Target: molecular chaperone Skp from an unclassified Hymenobacter, possibly a single domain of it.

Target sequence: MEAVADTDKIAFVVSEELLNNYQAMKDARKSFEAKVKGWSNQNDAIGRQFQSAIQKYQQQAASLTPEQRAATEQQLEAQRVKGGQLQQQLQQKAAEEEARMTKQVLDRVDKQVALYGKENGYRLILISAPSGTIAYGRKDLDITKEVTAYLNKEYSAKKK

Starting binder sequence: SNGALVALRVLFYLDQQLQAIQQQLKRLRRRYYRKGGGSPEMEEKMKELEEKIKEVEKIIKIFERILKQFRRR

Co-folded model of the target and the binder:
Amino acid sequence: MEAVADTDKIAFVVSEELLNNYQAMKDARKSFEAKVKGWSNQNDAIGRQFQSAIQKYQQQAASLTPEQRAATEQQLEAQRVKGGQLQQQLQQKAAEEEARMTKQVLDRVDKQVALYGKENGYRLILISAPSGTIAYGRKDLDITKEVTAYLNKEYSAKKK
Amino acid sequence: SNGALVALRVLFYLDQQLQAIQQQLKRLRRRYYRKGGGSPEMEEKMKELEEKIKEVEKIIKIFERILKQFRRR
Repeated sequence: MEAVADTDKIAFVVSEELLNNYQAMKDARKSFEAKVKGWSNQNDAIGRQFQSAIQKYQQQAASLTPEQRAATEQQLEAQRVKGGQLQQQLQQKAAEEEARMTKQVLDRVDKQVALYGKENGYRLILISAPSGTIAYGRKDLDITKEVTAYLNKEYSAKKK
Repeated sequence: SNGALVALRVLFYLDQQLQAIQQQLKRLRRRYYRKGGGSPEMEEKMKELEEKIKEVEKIIKIFERILKQFRRR
């Protein structure tokens, strides 16, 4: 049987517009920004500590023996390596937290879009990617605003 | 030595630049693979950053070798 009846309800959602107007994504971004600030401060402090150590050595080097200079330079190199490892760990932590928060929101979007589709008789709802996975869609098939409102209503109710 | 101090300062600067470029590339790659692709501009930017990382890493190795030479003295 050909599936061309009026009950074959198909729509699409523009993911960029949805996420820019979804309060849960806005809240997740705000929370992420607060955490990043703390990690950024720690990262900068590691850099300042190393630069301070170099400056201290520069002030003292002329009064050190060759053996003392070599030992201090070796300690500074070790501090550089350790500091870089800690900075890399902080940047990785920030990237992992961004991914975790984003995944959490996107998983919720996927679930709620599916519920919206079932409640409103859709057979298919496509979520467009920023890469342009949908070359063309009629405006009457674009349900981004309706789905965004549905998502925000659900988020507001669950937040309590 | 003064040469070792210069090498350490250069390495500090290069480490900071490498971290920034790597973070920018990580963000672009995550967006690209999460969404099944990206714009041609995004793809070109990712390639540019990959090339910059390779260049910075080469320069870091040069200064690490220079620093080692000063310690042997």

All structures and binding outcomes here came from computation, and none was measured.

## Candidate 1

The binder substitutions Leu5→Met, Leu11→Lys, Gln23→Asn and Gly38→His together ranked worse than the starting design, which remained the parent sequence. On the binder's first helix, Leu5 had packed against Skp Tyr57 and Gln58, Leu11 against Skp Arg80, and Gln23 had hydrogen-bonded to Skp Gln91. Loop residue Gly38 had no steady partner. The variant could not be placed reliably, leaving the cause open.

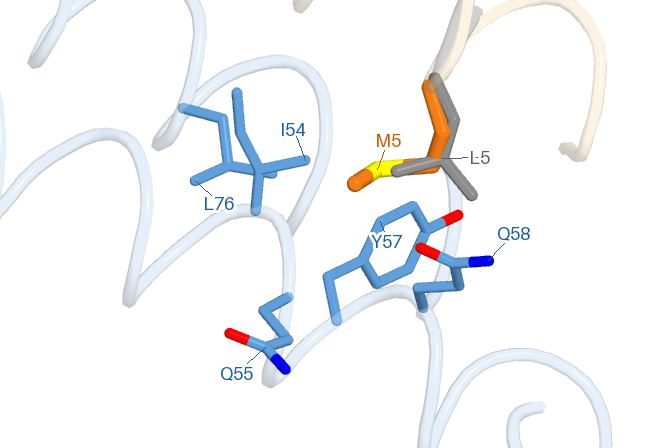
Leu5→Met near Skp Tyr57 and Gln58, overlaid on the earlier pose, with the old side chain gray, the new one orange and target residues blue. The close-ups each come from a single predicted structure, whose polar contacts are dashed; the text counts only contacts that most of the models share.

## Candidate 2

With Ala4→Ile, Phe12→Tyr, Asp15→Asn and Gly38→Lys, computed binding went down. Binder Ala4 had rested on Skp Glu73, Phe12 had lain against Skp Gly47, Phe50 and Gln51, and Asp15 had formed a salt bridge with Skp Arg80. The added hydroxyl or lost charge may have mattered, but no dependable pose emerged.

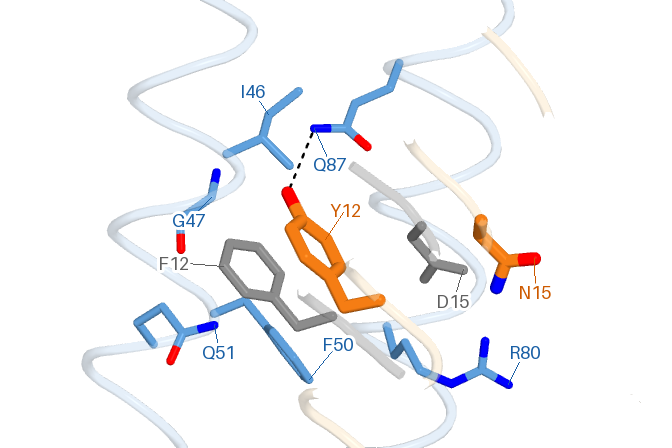
Phe12→Tyr and Asp15→Asn with Skp Gly47, Phe50, Gln51 and Arg80.

## Candidate 3

Gln19→Ser was predicted to bind more weakly. Midway along the first helix, binder Gln19 had hydrogen-bonded to Skp Gln87 and Gln91. Serine was probably too short to reach them, although the variant's placement was uncertain.

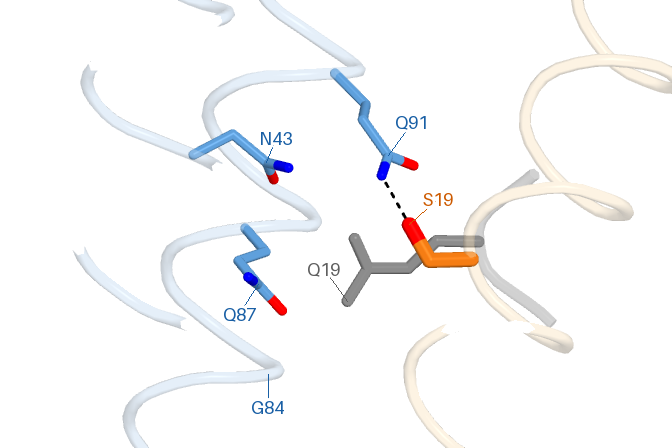
Gln19→Ser with Skp Asn43, Gln87 and Gln91.

## Candidate 4

Leu5→Lys was predicted to be damaging. It replaced the binder's hydrophobic contact with Skp Tyr57 and Gln58 with a flexible, charged side chain. No convincing complex was modelled, but the result suggested that this patch suited leucine's compact, nonpolar shape.

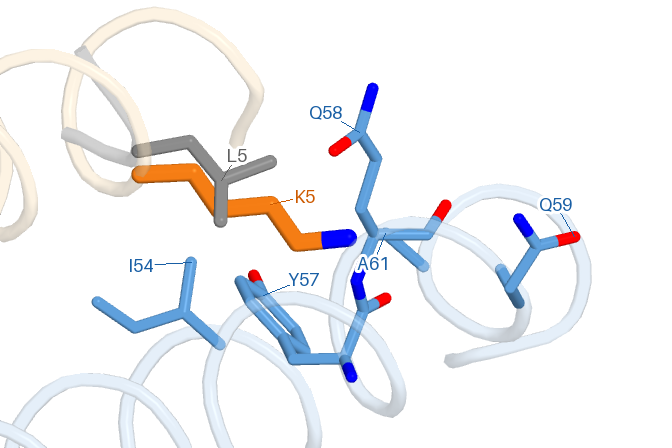
Leu5→Lys overlaid on the earlier pose, near Skp Ile54, Tyr57 and Gln58.

## Candidate 5

Leu5→Tyr with Leu8→Phe ranked worse. Binder Leu8 had packed against Skp Phe50 and Leu76, one helical turn from Leu5. The rings may have been too bulky for this hydrophobic patch, though without a trustworthy pose that remained a guess.

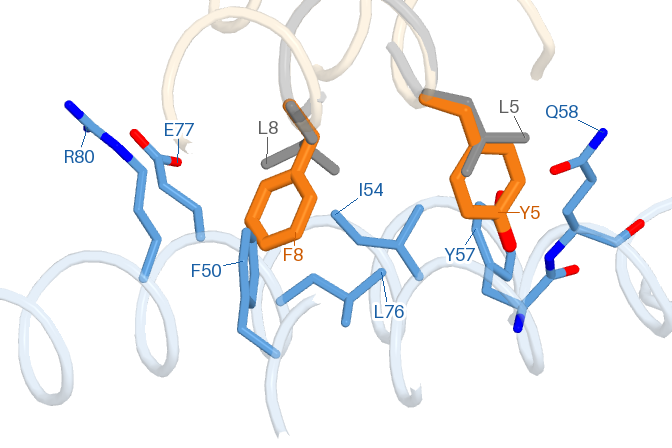
Leu5→Tyr and Leu8→Phe overlaid on the earlier pose, near Skp Phe50, Tyr57 and Leu76.

## Candidate 6

Ser1→Arg left computed binding about unchanged and was not kept. The binder's terminal serine had only grazed Skp Tyr57, Arg69 and Glu73, and arginine found no lasting partner, so little seemed to depend on this side chain.

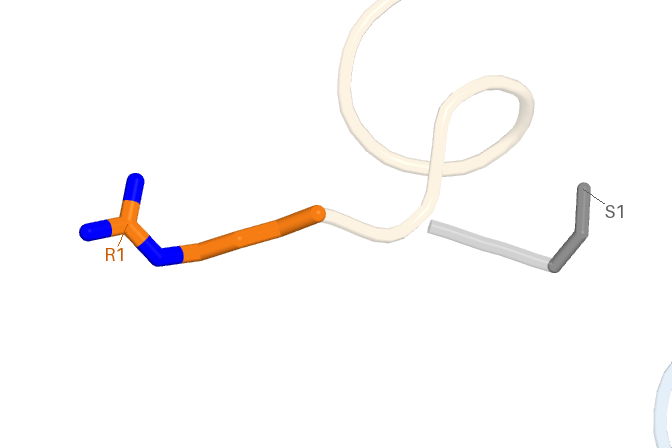
Ser1→Arg, with the old binder overlaid on the new pose and no target residue near enough to draw.

## Candidate 7

The pair Arg9→Gln and Asp15→Gln was predicted to bind more tightly and became the parent sequence. Binder Gln9 kept arginine's packing on Skp Ile54 but lost its hydrogen bond to Skp Gln58. Binder Gln15 traded the salt bridge for hydrogen bonds to both the side chain and backbone of Skp Arg80, plausibly because glutamine is longer than aspartate and can donate as well as accept. Binder Leu5 also reached Skp Ile54, while binder Arg71 lost its salt bridge to Skp Glu77. Neither substitution could be credited alone.

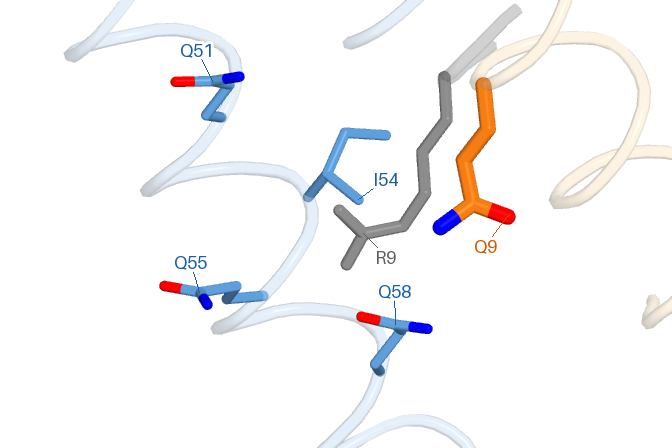
Arg9→Gln with Skp Gln51, Ile54 and Gln58.

## Candidate 8

Combining Gln9→Ile, Gln15→Asp, Gln19→Phe and Arg30→Ala was predicted to be damaging. Binder Ile9 still touched Skp Ile54, and Phe19 packed against Skp Asn43, Gln87 and Gln91. Binder Asp15 returned to a salt bridge with Skp Arg80, giving up the backbone hydrogen bond, and Ala30 lost arginine's salt bridge to Skp Glu98. The binder also shifted, so the cost could not be assigned to one change.

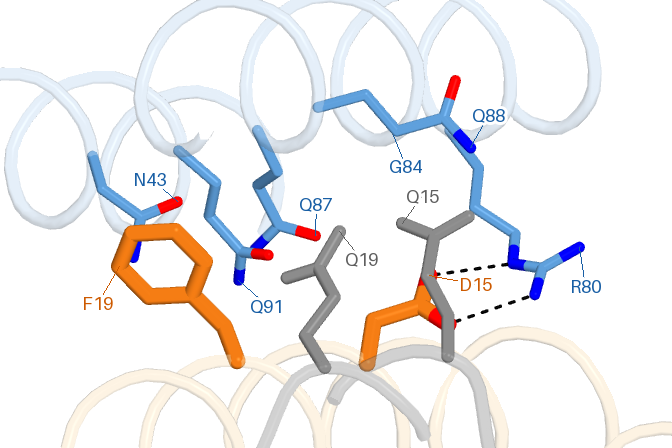
Gln19→Phe and Gln15→Asp with Skp Asn43, Arg80, Gln87 and Gln91.

## Candidate 9

Computed binding fell with Gln15→Asp, Lys35→Gln, Gly36→Ser and Leu67→Ile. Binder Asp15 again replaced glutamine's hydrogen bonds to Skp Arg80 with a salt bridge, and the pose moved. In the binder's loop, position 35 lost a backbone hydrogen bond to Skp Ser131, which Ser36 now packed against. Ile67, on the second helix, stayed on Skp Glu77. The recurrence of Asp15 made it a suspect without proving it responsible.

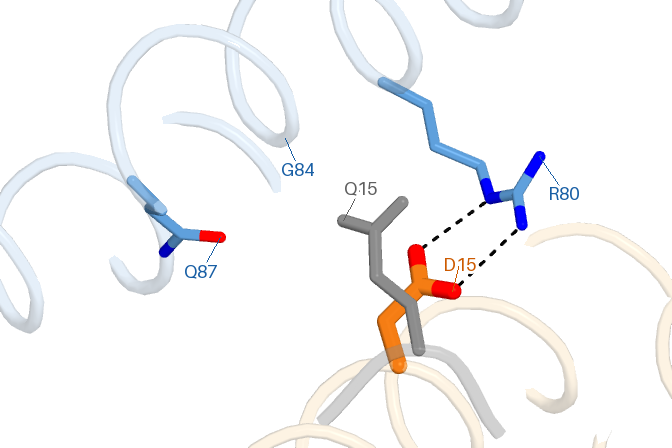
Gln15→Asp with Skp Arg80, Gly84 and Gln87.

## Candidate 10

A candidate carrying Ala4→Leu, Gln23→Glu, Arg34→Glu and Gly36→Tyr was predicted to bind worse. Binder Tyr36 settled against Skp Leu19, Leu106, Val109 and Ile127, hydrogen-bonding to Skp Ser15 and Asp110. Binder Leu4 packed on Skp Glu73, while Glu34 merely brushed Skp Leu106. However, the pose shifted, binder Glu23 largely left Skp Gln91, and binder Gln15 lost its bond to the Skp Arg80 backbone. The loop's gains may have come at the helix's expense.

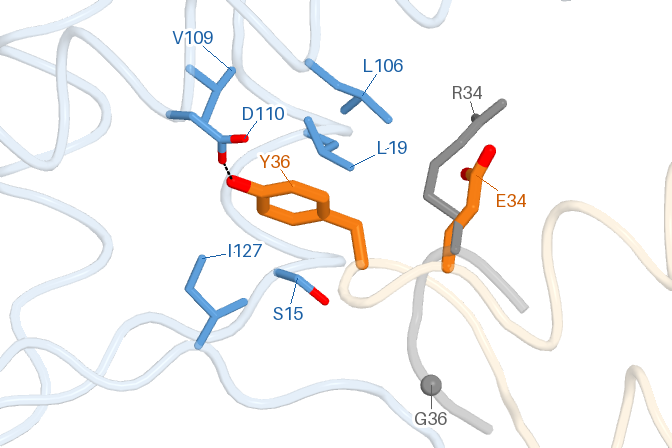
Gly36→Tyr and Arg34→Glu with Skp Leu19, Leu106 and Asp110, the old binder overlaid on the new pose.

## Candidate 11

Gln19→Phe alone ranked far better and was carried into the parent sequence. Binder Gln19 had by now been making only glancing contact, whereas the ring packed against Skp Asn43, Gln87 and Gln91. Polar side chains also offer flat amide faces and carbon stems, which a large ring could plausibly cover and serine could not. Nearby, binder Gln16 and Gln22 gained hydrogen bonds to Skp Gln87 and Gln91, respectively. In candidate 8, the accompanying substitutions had apparently masked this benefit.

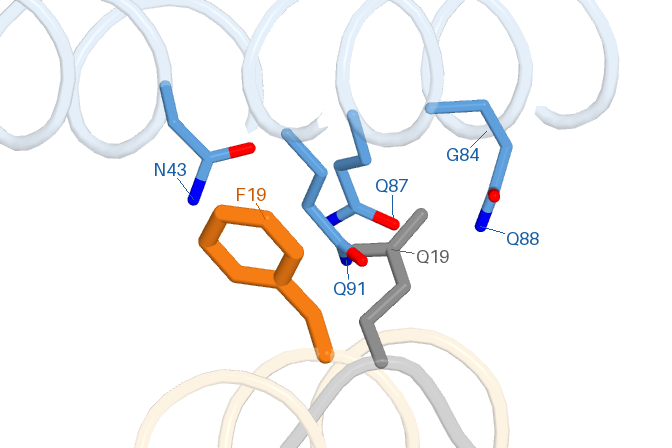
Gln19→Phe with Skp Asn43, Gly84, Gln87 and Gln91.

## Candidate 12

Leu11→Ala, Gln23→Met, Lys26→Glu and Arg30→Ala raised computed binding, giving a new parent sequence. Binder positions 23 and 26 had hardly reached Skp Gln91. In the shifted pose, Met23 packed against Skp Val36, Gln91 and Ala94, while Glu26 lay on Skp Phe32, Ala94 and Ala95 and hydrogen-bonded to Skp Gln91, despite the like charge of nearby Skp Glu98. Binder Ala11 stayed on Skp Arg80, and Ala30 kept contact with Skp Phe32 and gained a backbone hydrogen bond to Skp Arg29. Wider coverage of this mostly hydrophobic stretch probably helped, though no substitution was isolated.

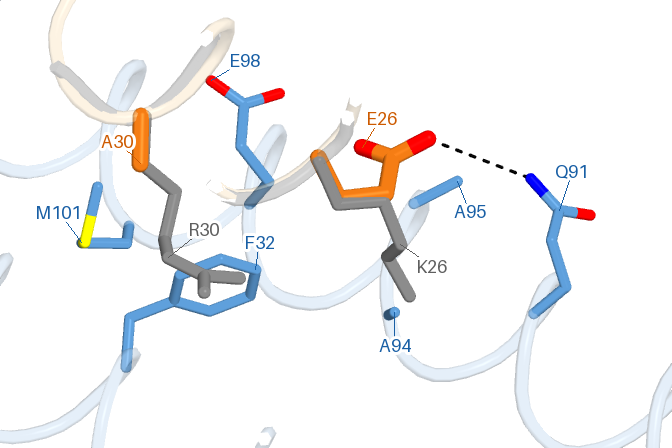
Lys26→Glu and Arg30→Ala with Skp Phe32, Gln91, Ala94 and Glu98, the old binder overlaid on the new pose.

## Candidate 13

Ala4→Tyr, Met23→Gln, Tyr32→His and Tyr33→Lys were together predicted to weaken binding. Binder Tyr4 packed on Skp Glu73, and His32 made only faint contact. Binder Lys33 kept tyrosine's contact with Skp Leu19 and added a salt bridge to Skp Glu98 and a hydrogen bond to Skp Thr102. Binder Gln23, however, scarcely reached Skp Val36, Gln91 and Ala94, and that lost packing may have outweighed the additions.

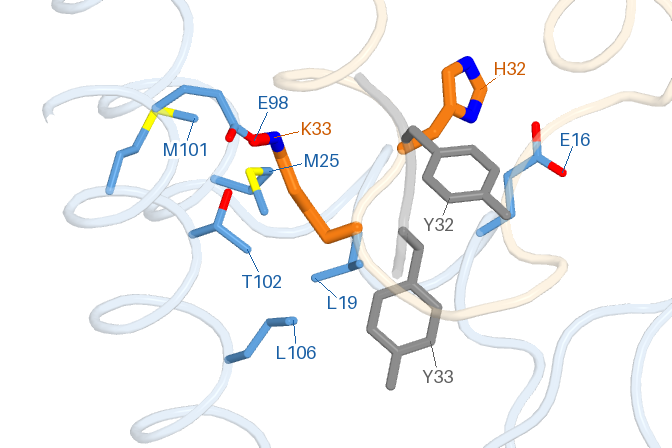
Tyr33→Lys and Tyr32→His with Skp Glu16, Leu19, Glu98 and Thr102.

## Candidate 14

Ala4→Thr was predicted to be tolerated, with no clear gain, and was not adopted. Threonine sat more closely against Skp Glu73, but binder Leu8 lost packing on Skp Phe50 and Arg80. The small changes may have offset each other.

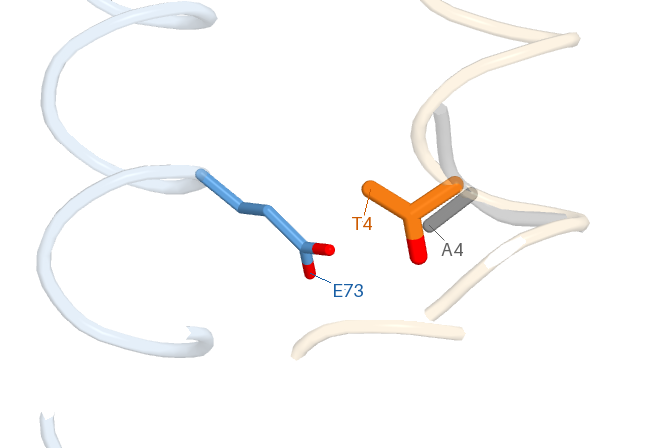
Ala4→Thr beside Skp Glu73.

## Candidate 15

Lys35→Gln ranked about level with the parent sequence, which was retained. The binder loop's salt bridge to Skp Asp110 became a hydrogen bond, suggesting that a positive charge was dispensable there.

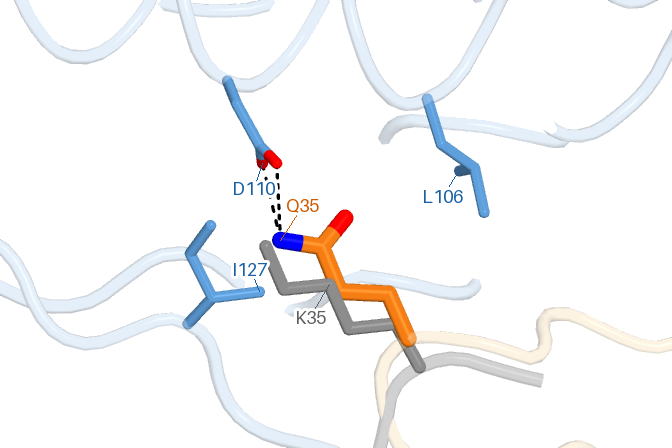
Lys35→Gln with Skp Leu106, Asp110 and Ile127.

## Candidate 16

Computed binding held steady with Gln15→Glu and Arg34→Lys, and neither was kept. Binder Glu15 formed a salt bridge with Skp Arg80 and retained the backbone hydrogen bond with Skp Gln87, while Lys34 lost arginine's salt bridge to Skp Glu98. Glutamate shares glutamine's length, so reach may have mattered more than charge at position 15, although the two substitutions could have cancelled out.

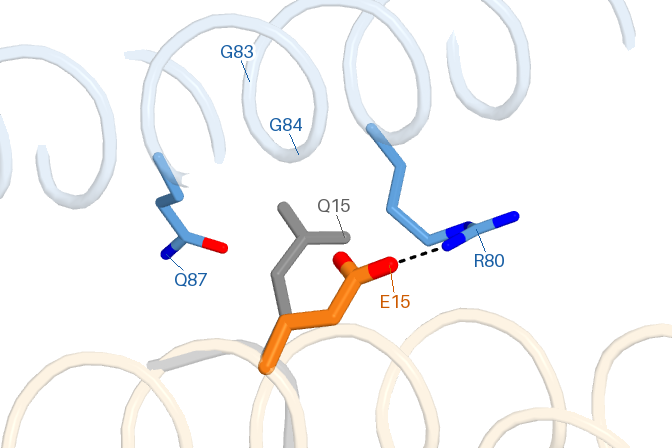
Gln15→Glu with Skp Arg80, Gly84 and Gln87.

## Candidate 17

Leu8→Glu was predicted to bind worse. Binder Leu8 had nestled among Skp Phe50, Ile54, Leu76, Glu77 and Arg80. Glutamate gained a salt bridge to Skp Arg80 but abandoned the hydrophobic residues and sat close to the like-charged Skp Glu77. The ion pair apparently could not repay those costs.

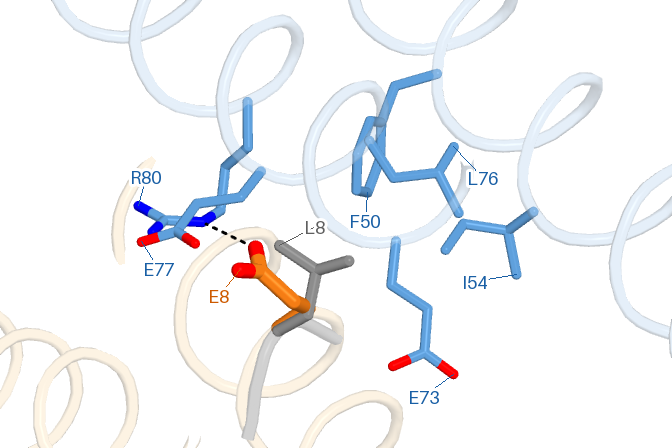
Leu8→Glu with Skp Phe50, Ile54, Leu76, Glu77 and Arg80.

## Candidate 18

With Phe19→Leu, Arg31→Trp, Gly36→Val and Ile60→Glu, computed binding dropped sharply. Binder Leu19 still touched Skp Asn43, Gln87 and Leu90, but left Skp Ser40 and reached Skp Gln91. Binder Trp31 packed on Skp Arg29, Val36 lay against Skp Leu19, Leu106 and Ile127, and Glu60 lost a marginal contact with Skp Arg80. The contacts did not explain so large a fall, though candidate 11 made the missing ring a plausible contributor.

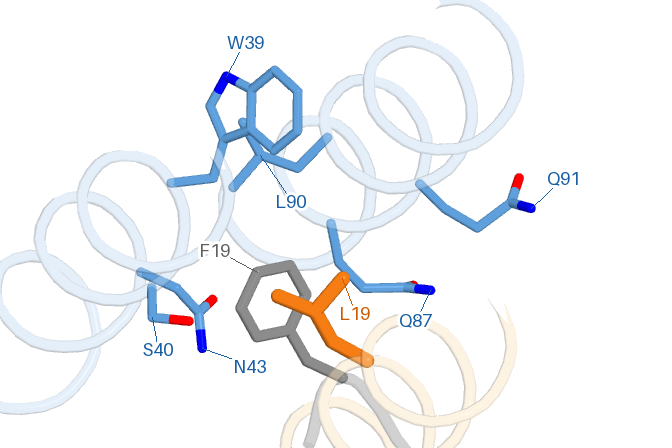
Phe19→Leu with Skp Ser40, Asn43, Gln87 and Leu90.

## Candidate 19

Exchanging two binder residues through Met23→Glu and Glu26→Met ranked far worse. Glu23 only skimmed Skp Val36 and Gln91. Met26 packed on Skp Phe32 and Val36 but lost glutamate's hydrogen bond to Skp Gln91 and its contact with Skp Ala94 and Ala95. The pose moved, and binder Leu8 slipped off Skp Phe50. With composition unchanged, the placement of the nonpolar and charged side chains appeared to be what counted.

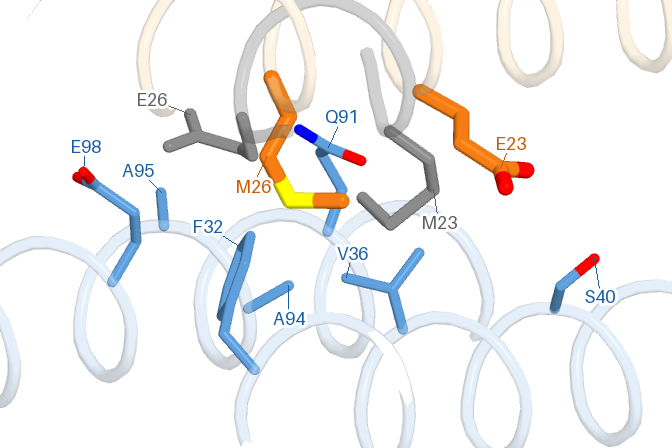
Glu26→Met and Met23→Glu with Skp Phe32, Val36, Gln91 and Ala94.

## What the predictions favored

The best design was candidate 12, which ranked far better than the start and had a confidently modelled interface. It carried Arg9→Gln, Leu11→Ala, Asp15→Gln, Gln19→Phe, Gln23→Met, Lys26→Glu and Arg30→Ala.

Final binder sequence: SNGALVALQVAFYLQQQLFAIQMQLERLRARYYRKGGGSPEMEEKMKELEEKIKEVEKIIKIFERILKQFRRR

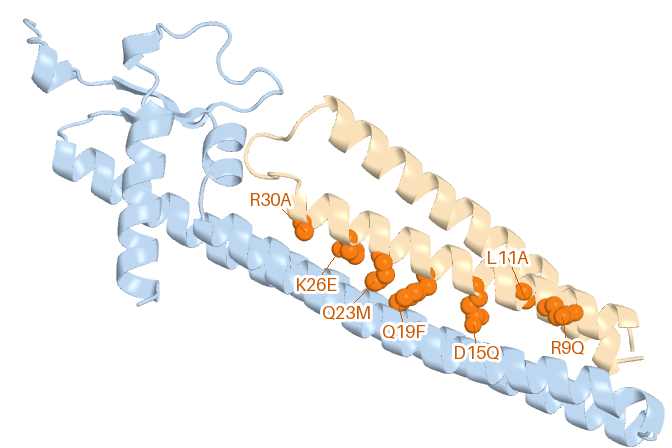
The final complex, with Skp pale blue, the binder pale orange and side chains that differ from the start as orange spheres.

The predictions favored a binder whose first helix packed along Skp's helices. Near its start, leucines at positions 5 and 8 and phenylalanine at 12 covered Skp Phe50, Ile54, Tyr57 and Leu76. Position 15 appeared to suit a long polar side chain, glutamine or glutamate, facing Skp Arg80. The clearest single gain was phenylalanine at 19, which ended up against Skp Ser40, Asn43, Gln87 and Leu90. Further along, the favored arrangement placed methionine at 23 against Skp Val36 and Ala94, with glutamate at 26 hydrogen-bonding to Skp Gln91.

The predictions argued against lysine at binder position 5, glutamate at 8 and serine at 19. Evidence from combined substitutions also disfavored aromatic rings at 5 and 8 together, aspartate at 15 and polar residues at 23. Modest changes at positions 1, 4 and 35 made little difference, and extra loop contacts or salt bridges brought no predicted gain when packing along the first helix was lost.